# Substitutions in a nanobody against a bacterial Pleckstrin homology domain

The target is a bacterial Pleckstrin homology domain-containing protein from Planococcaceae.

Target sequence: MAHKIAYYQVERQIDFHFVQKREESTEYLHATPEGISCKRRRYSWEQLHDISYKPFSSGEGLLYLHTFQGMFSYRVKDNPQHFVNYVKEQVERN

Starting nanobody, numbered sequentially along its chain: EVQLVESGGGLVQPGRSLTLSCAASGFGVDITSATWYRQAPGKQRELVAFINFTQIIYADSVKGRFTISRDNAKNSIYLQMNSLRPEDTALYYCAADIELAYPLGEFKDYWGQGTQVTVSS

Predicted starting complex, target first:
């Protein structure tokens, strides 16, 4: 069964008059048979060596994907513990 | 430390093509959007092309001739420049919005140093 977790994405947008602004959207990390996938990047299970979570007092927090290319952070809306547990199991098998 | 490095510039004859590359180096780097700019001596900097995850925007002066693209796995942004004209002569540089693990994923602008494109007969 695939698992997913929502995260906030901030992105610069530009209109036809070249006026720029920042927009926030909800995006998703998906745990798939091949690894973790989202709009920004794909992570194969071979690339991942750990995952960690640092909560804020608000109930939101930072989810960290630890890879050979670096540590990547995602600001998550909800406690991702089920997602973290699932990912750790997949990393351990690889 | 994050660095943007442009490459692919040079001296070419009118009508020829060049491909510019903009690569982000650094640990834990995610490009969310990028812009190619150019600046000729004595002129104001102008936007050439913009890309994010959903949109691509071109300046009217380059539409149909230039194509911006990205390869997220390589942290790279490309500008394919076809049918080059003497008026395209400029220092071309990229700017990118990059999210980092630390500090918290705030919107940050990074700028490259540029690559010279000279189109001359």
């Amino acid at each position: 069964m695939a698992h997913k977790i929502a995260y906030y994405q901030v992105e610069r947008q530009i209109d036809f008059h070249f006026v720029q602004k920042r927009e926030e959207s909800t995006e998703y990390l998906h745990a798939t048979p091949e690894g973790i996938s989202c709009k920004r990047r794909r992570y194969s299970w071979e690339q991942l060596h750990d995952i960690s979570y640092k909560p804020f007092s608000s109930g939101e927090g930072l989810l960290y994907l630890h890879t050979f290319q670096g540590m990547f952070s995602y600001r998550v809306k909800d406690n991702p513990q089920h997602f973290v547990n699932y990912v750790k199991e997949q990393v351990e098998r690889n | 430390e994050v660095q943007l490095v442009e490459s692919g510039g040079g001296l070419v004859q009118p009508g020829r093509s060049l491909t510019l590359s903009c690569a982000a180096s650094g640990f834990g780097v995610d490009i969310t959007s990028a812009t190619w700019y150019r600046q000729a001596p004595g002129k104001q900097r102008e936007l050439v092309a913009f890309i994010n995850f959903t949109q691509i925007i071109y300046a009217d002066s380059v539409k149909g001739r230039f194509t911006i693209s990205r390869d997220n796995a390589k942290n790279s942004i490309y500008l394919q420049m076809n049918s080059l004209r003497p008026e395209d002569t400029a220092l071309y540089y990229c700017a990118a919005d990059i999210e980092l693990a630390y500090p918290l994923g705030e919107f940050k602008d990074y700028w490259g140093q540029g690559t010279q494109v000279t189109v001359s007969s």

All structures and outcomes here are computed predictions, unconfirmed by experiment.

## Isoleucine 57 to tryptophan and phenylalanine 107 to tryptophan

In the starting nanobody, the first baseline, CDR2 residue Ile57 rests on target Ile14 and Phe18, while CDR3 residue Phe107 contacts target Arg22. The binder with both tryptophans is predicted to roughly match the baseline, so neither is kept. Trp57 retains the same partners. Trp107 reaches target Val10 but loses a backbone hydrogen bond to Arg22, possibly an even trade.

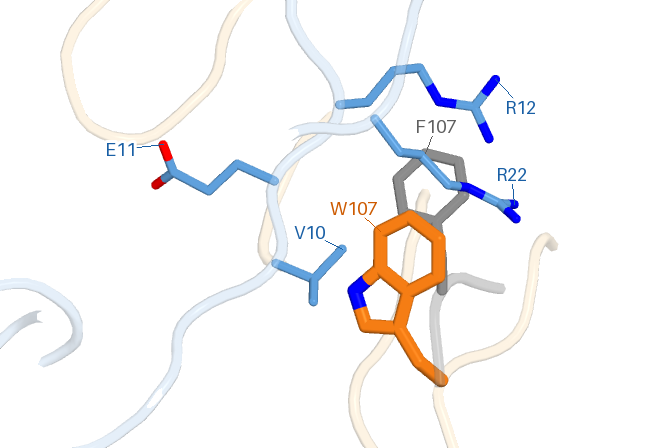
Phenylalanine 107 to tryptophan, with the old side chain gray, the new one orange and target residues, including Val10 and Arg22, blue. Dashes in these pictures mark polar contacts in a single prediction; a bond that most other predictions lack is treated as absent in the text.

## Phenylalanine 53 to lysine

Phe53 in CDR2 lies against target Glu11, Lys39 and Arg40. With lysine, predicted binding falls steeply. No reliable pose emerges, perhaps because a packing ring gives way to a positive charge beside basic residues.

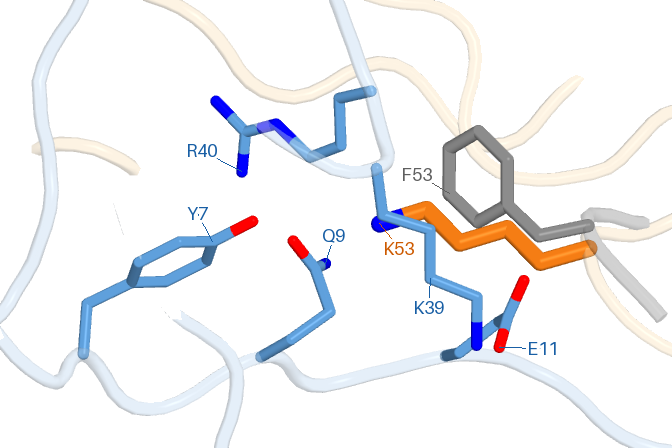
Phenylalanine 53 to lysine, overlaid on the baseline pose, near target Glu11, Lys39 and Arg40.

## Asparagine 52 to serine

Asn52 in CDR2 touches target Glu11 and hydrogen-bonds to the Arg12 backbone. The verdict on serine is improved predicted binding, and it enters the baseline. Binder Ser52 and Thr54 now hydrogen-bond to target Glu11, suggesting that the smaller side chain lets the loop settle against this strand.

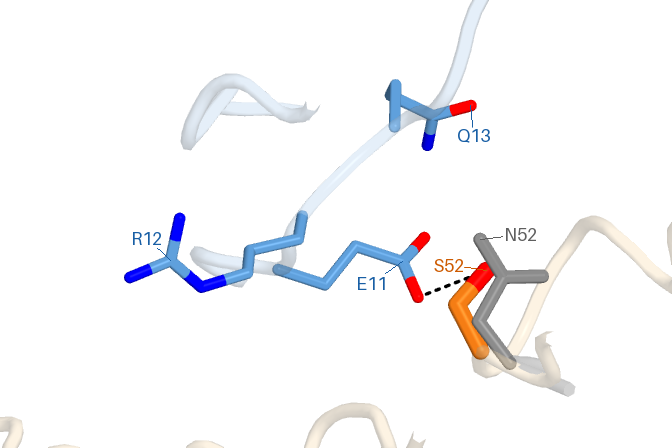
Asparagine 52 to serine beside target Glu11, Arg12 and Gln13.

## Serine 33 to glycine and phenylalanine 53 to glutamate

Ser33 in CDR1 grazes target Arg12, while binder Phe53 packs against target Gln9, Glu11 and Arg40. This variant is predicted to underperform the baseline. Glu53 forms a salt bridge with target Arg40 as binder Asp30 loses its own. Competition and reduced packing may both matter, though the glycine's share is unknown.

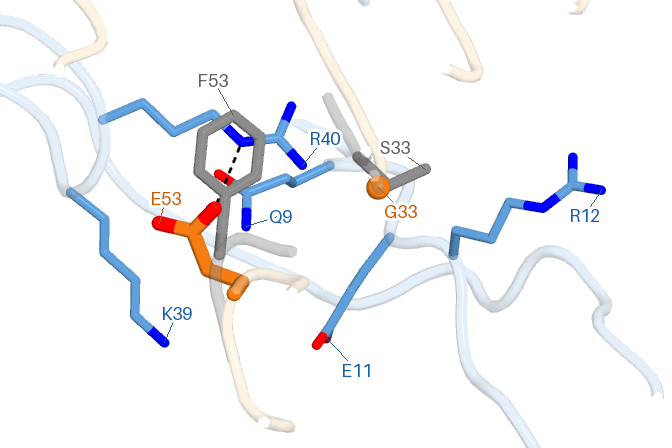
Serine 33 to glycine and phenylalanine 53 to glutamate near target Glu11, Arg12 and Arg40.

## Glycine 28 to asparagine

Gly28 in CDR1 makes a backbone-to-backbone hydrogen bond with target Gln69. Asparagine sends predicted binding sharply downward. The complex cannot be modelled confidently, but this close approach may require glycine's small size or flexibility.

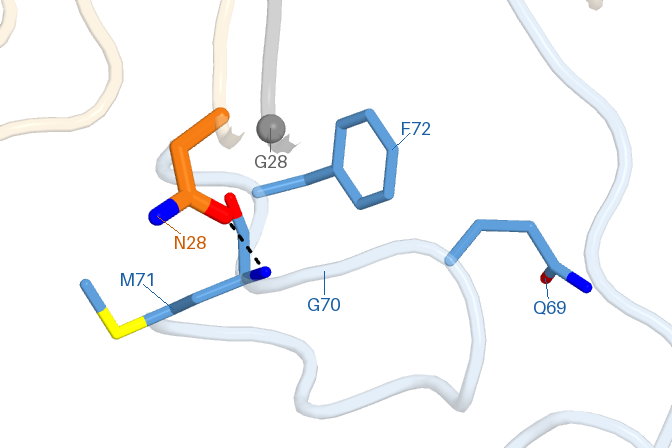
Glycine 28 to asparagine near target Gln69 and Gly70.

## Aspartate 30 to phenylalanine and aspartate 97 to glutamate

Asp30 in CDR1 forms salt bridges with target Arg40 and Arg41, as Asp97 in CDR3 does with target Arg12 and Arg22. The predicted verdict is much worse binding, with no dependable pose. Disrupted charge pairing is plausible, but the substitutions cannot be judged separately.

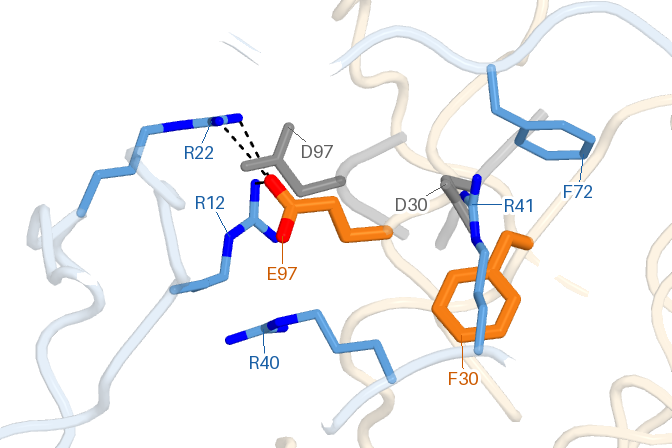
Aspartate 30 to phenylalanine and aspartate 97 to glutamate among target Arg12, Arg22, Arg40 and Arg41.

## Phenylalanine 27 to serine

Phe27 in CDR1 leans on target Gln69. The binder with serine is expected to bind less well than the baseline. Ser27 only brushes target Gln69 and Gly70, so the ring's bulk probably helps seat CDR1 on this loop.

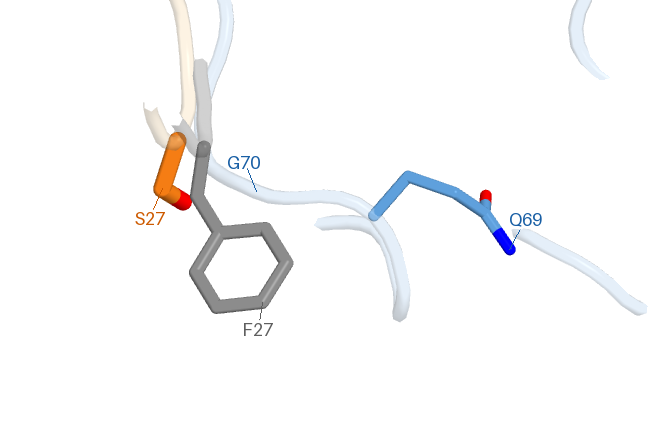
Phenylalanine 27 to serine beside target Gln69 and Gly70.

## Threonine 54 to serine and phenylalanine 107 to leucine

Thr54 in CDR2 hydrogen-bonds to target Glu11 and Gln13, and binder Phe107 touches target Val10 and Arg22. Predicted binding moves upward, and both substitutions are carried forward. The new residues keep the same partners, while contacts elsewhere are both gained and lost, leaving the improvement without a clear explanation.

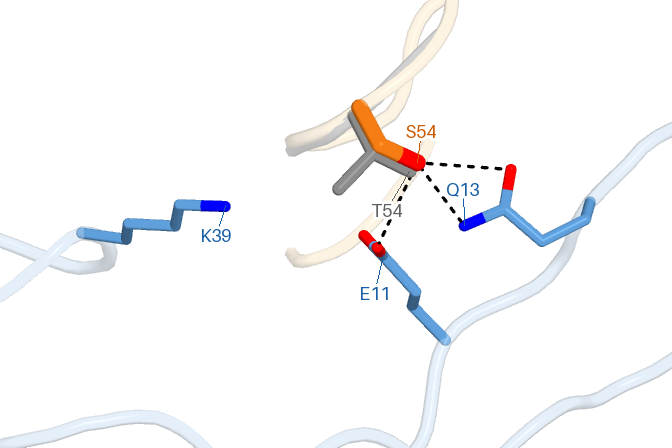
Threonine 54 to serine beside target Glu11 and Gln13.

## Serine 33 to aspartate

Binder Ser33 scarcely reaches target Arg12. With aspartate, computed binding improves, and this variant becomes the baseline. Asp33 packs against that arginine, forms a salt bridge with it and hydrogen-bonds to its backbone. It probably complements binder Asp97 and Asp109, which pair with the same positive charge.

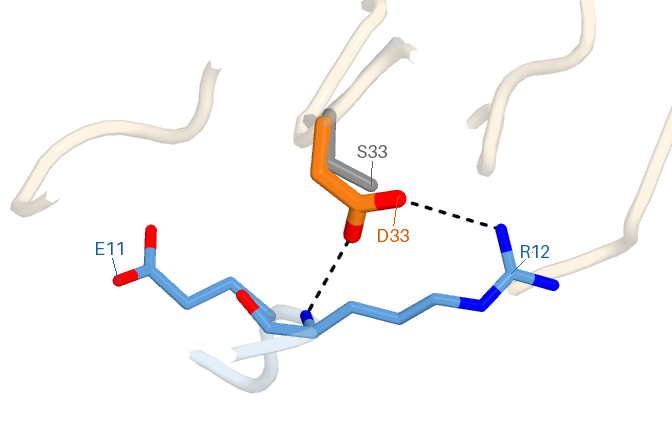
Serine 33 to aspartate beside target Glu11 and Arg12.

## Glycine 28 to asparagine and aspartate 30 to tyrosine

Binder Gly28 bonds to the backbone of target Gln69, while binder Asp30 pairs with target Arg40 and Arg41 and touches Phe72. The variant is predicted to fall far short of the baseline. Tyr30 still meets target Phe72, but the salt bridges and backbone bond disappear. Either substitution could contribute, and Asn28 is already unfavorable alone.

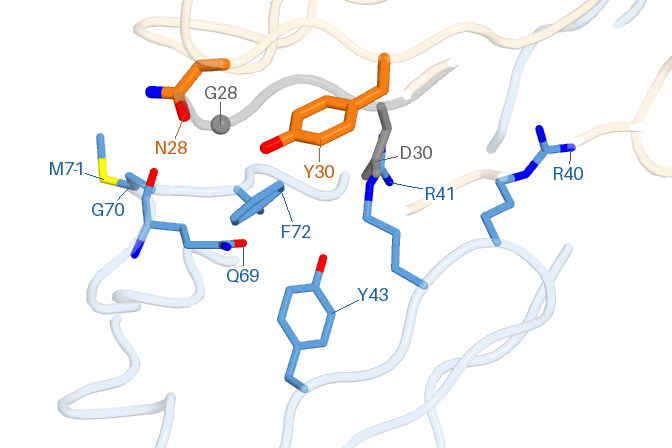
Glycine 28 to asparagine and aspartate 30 to tyrosine near target Arg40, Arg41, Gln69 and Phe72.

## Aspartate 30 to tryptophan

Binder Asp30 offers a negative charge to target Arg40 and Arg41. With tryptophan, modelled binding drops sharply. The ring packs against target Arg40 and Phe72 without salt bridges, and binder Gly28 and Val29 lose their backbone hydrogen bonds to the target. Bulk apparently cannot replace charge here.

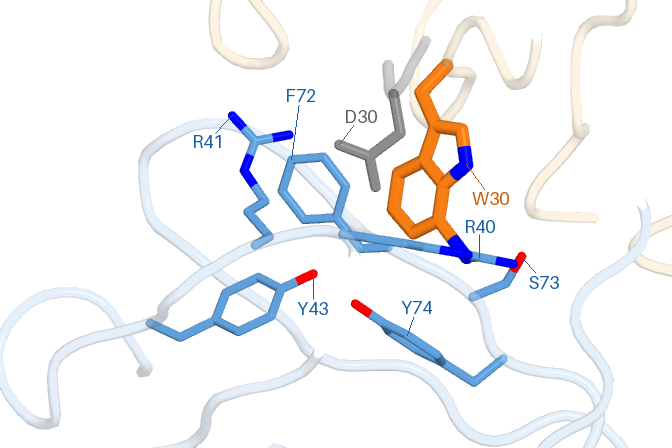
Aspartate 30 to tryptophan near target Arg40, Arg41 and Phe72.

## Tyrosine 102 to threonine

Tyr102 in CDR3 rests on target Met71. The verdict on threonine is weaker predicted binding. Thr102 merely skims target Tyr64 and Ser73, and is probably too short to cover the methionine as the ring does.

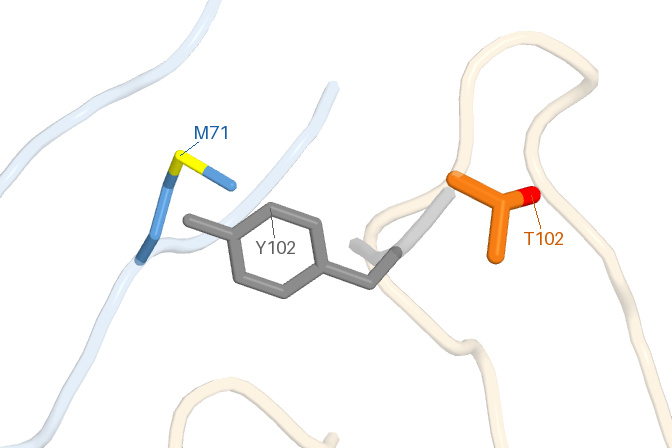
Tyrosine 102 to threonine beside target Met71.

## Aspartate 30 to leucine and isoleucine 57 to lysine

Binder Asp30 bridges target Arg40 and Arg41, whereas binder Ile57 has no consistent partner in this baseline. The variant is predicted to bind far more weakly. Leu30 touches the arginines without balancing their charge, and Lys57 lies along target Ile14, Phe16 and Phe18. Lost salt bridges are a likely cause, although the lysine's effect is not isolated.

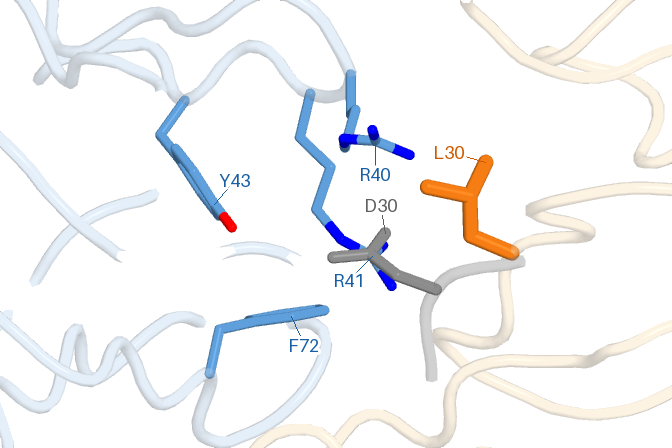
Aspartate 30 to leucine near target Arg40 and Arg41.

## Glutamate 99 to threonine and alanine 101 to leucine

In CDR3, Glu99 hydrogen-bonds to target Gln9 and touches Arg40, while Ala101 nestles against target Met71, Phe72 and Ser73. The direction of predicted binding is steeply downward. Thr99 hardly reaches the glutamate's partners, and Leu101 shifts to target Arg41, Phe72 and Tyr74, adding backbone bonds to Ser73. Lost reach, added bulk or both may be responsible.

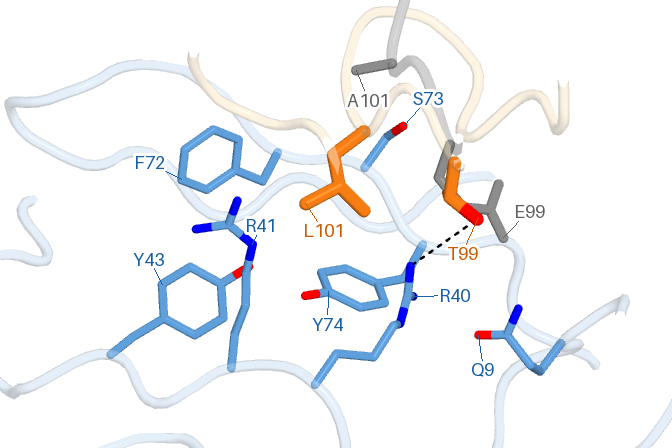
Glutamate 99 to threonine and alanine 101 to leucine near target Gln9, Arg40, Phe72 and Ser73.

## Aspartate 30 to glutamate

Binder Asp30 reaches target Arg40, Arg41 and Phe72 with a short side chain. Lengthening it worsens predicted binding. Glu30 preserves the salt bridges, but the Phe72 contact goes, as do the backbone bonds from binder Gly28 and Val29. The extra methylene probably displaces the loop.

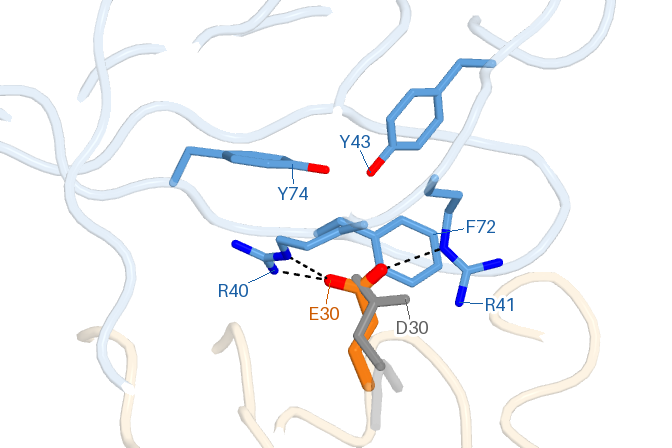
Aspartate 30 to glutamate near target Arg40, Arg41 and Phe72.

## Serine 52 to leucine

Binder Ser52 hydrogen-bonds to target Glu11. The binder with leucine is predicted to underperform the baseline by a wide margin. Its placement is uncertain, but a larger, nonpolar side chain cannot make that bond and may crowd the strand.

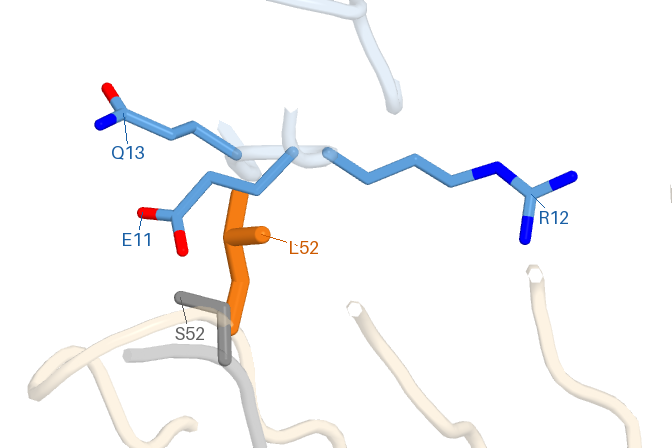
Serine 52 to leucine, overlaid on the baseline pose, near target Glu11, Arg12 and Gln13.

## Serine 52 to arginine and aspartate 109 to tyrosine

Binder Ser52 sits against target Glu11, and Asp109 in CDR3 forms a salt bridge with target Arg12. Predicted binding declines greatly, and no trustworthy pose results. Crowding by the arginine and loss of the aspartate's charge are both plausible causes.

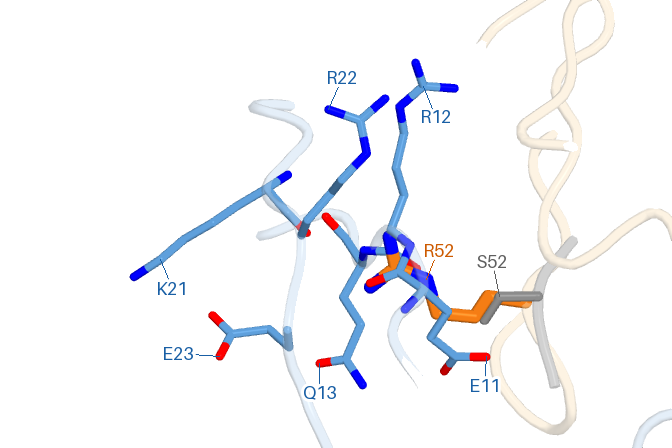
Serine 52 to arginine, overlaid on the baseline pose, near target Glu11, Arg12 and Arg22.

## Aspartate 30 to asparagine

This substitution keeps the shape of binder Asp30 but removes the charge facing target Arg40 and Arg41. The computed verdict is weaker binding. Asn30 touches target Arg40 and Phe72 and hydrogen-bonds to Arg41, suggesting that the charge matters even when the shape fits.

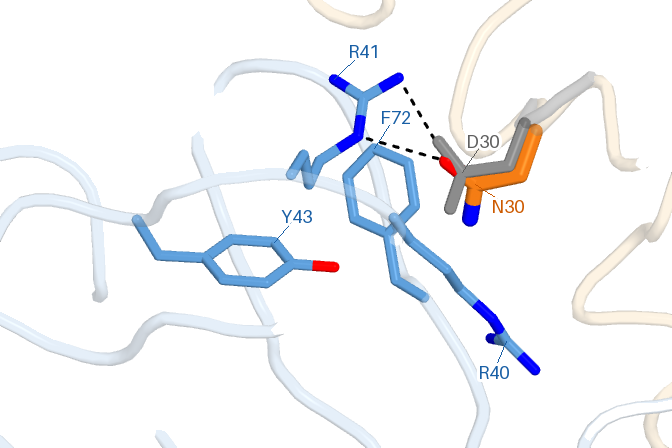
Aspartate 30 to asparagine near target Arg40, Arg41 and Phe72.

## Alanine 101 to phenylalanine

Binder Ala101 fits against target Met71, Phe72 and Ser73. The binder with phenylalanine is expected to trail far behind the baseline. Phe101 exchanges target Met71 for Arg40, and binder Gly28 and Leu104 lose contacts with target Gln69 and Lys54, respectively. The ring is probably too large for this site.

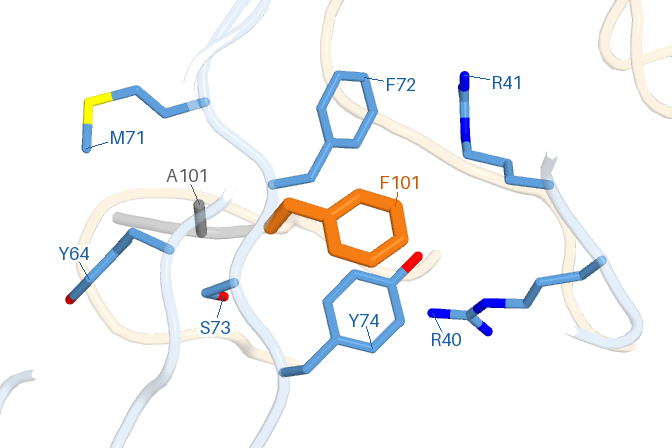
Alanine 101 to phenylalanine near target Arg40, Met71, Phe72 and Ser73.

## The resulting design

The best design carries serine 33 to aspartate, asparagine 52 to serine, threonine 54 to serine and phenylalanine 107 to leucine. Its predicted binding is far better than that of the starting nanobody.

Final sequence: EVQLVESGGGLVQPGRSLTLSCAASGFGVDITDATWYRQAPGKQRELVAFISFSQIIYADSVKGRFTISRDNAKNSIYLQMNSLRPEDTALYYCAADIELAYPLGELKDYWGQGTQVTVSS

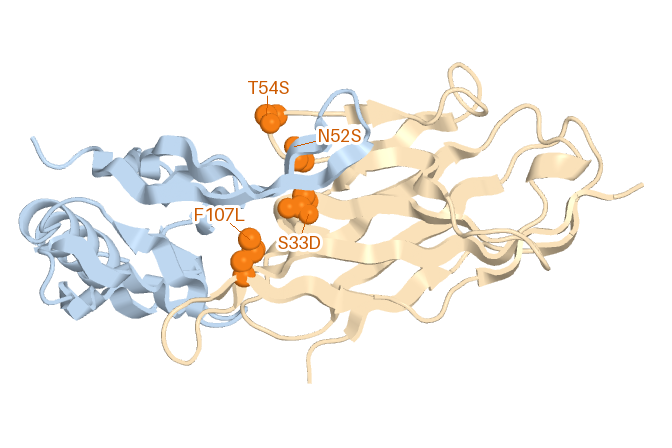
The final complex, with the target pale blue, the binder pale orange and side chains that differ from the start as orange spheres.

## What the target asks of a binder

The predictions favor short acidic side chains facing the target's arginines. Binder Asp30 suits target Arg40 and Arg41 in both charge and length: glutamate and asparagine fare worse, and variants with bulky, uncharged replacements far worse. Binder Asp33 joins Asp97 and Asp109 around target Arg12.

Along the target strand from Glu11 to Gln13, the favored binder has small hydrogen-bonding residues, Ser52 and Ser54. It also keeps Gly28 and Ala101 small where it approaches the target from Gln69 to Ser73, and retains Phe27, Phe53 and Tyr102 for aromatic packing. Binder position 107 appears more tolerant, accommodating several hydrophobic side chains.

The predictions argue against adding bulk at binder positions 28, 52 and 101, against exchanging those aromatic rings for small polar or charged groups, and against every tested replacement of Asp30.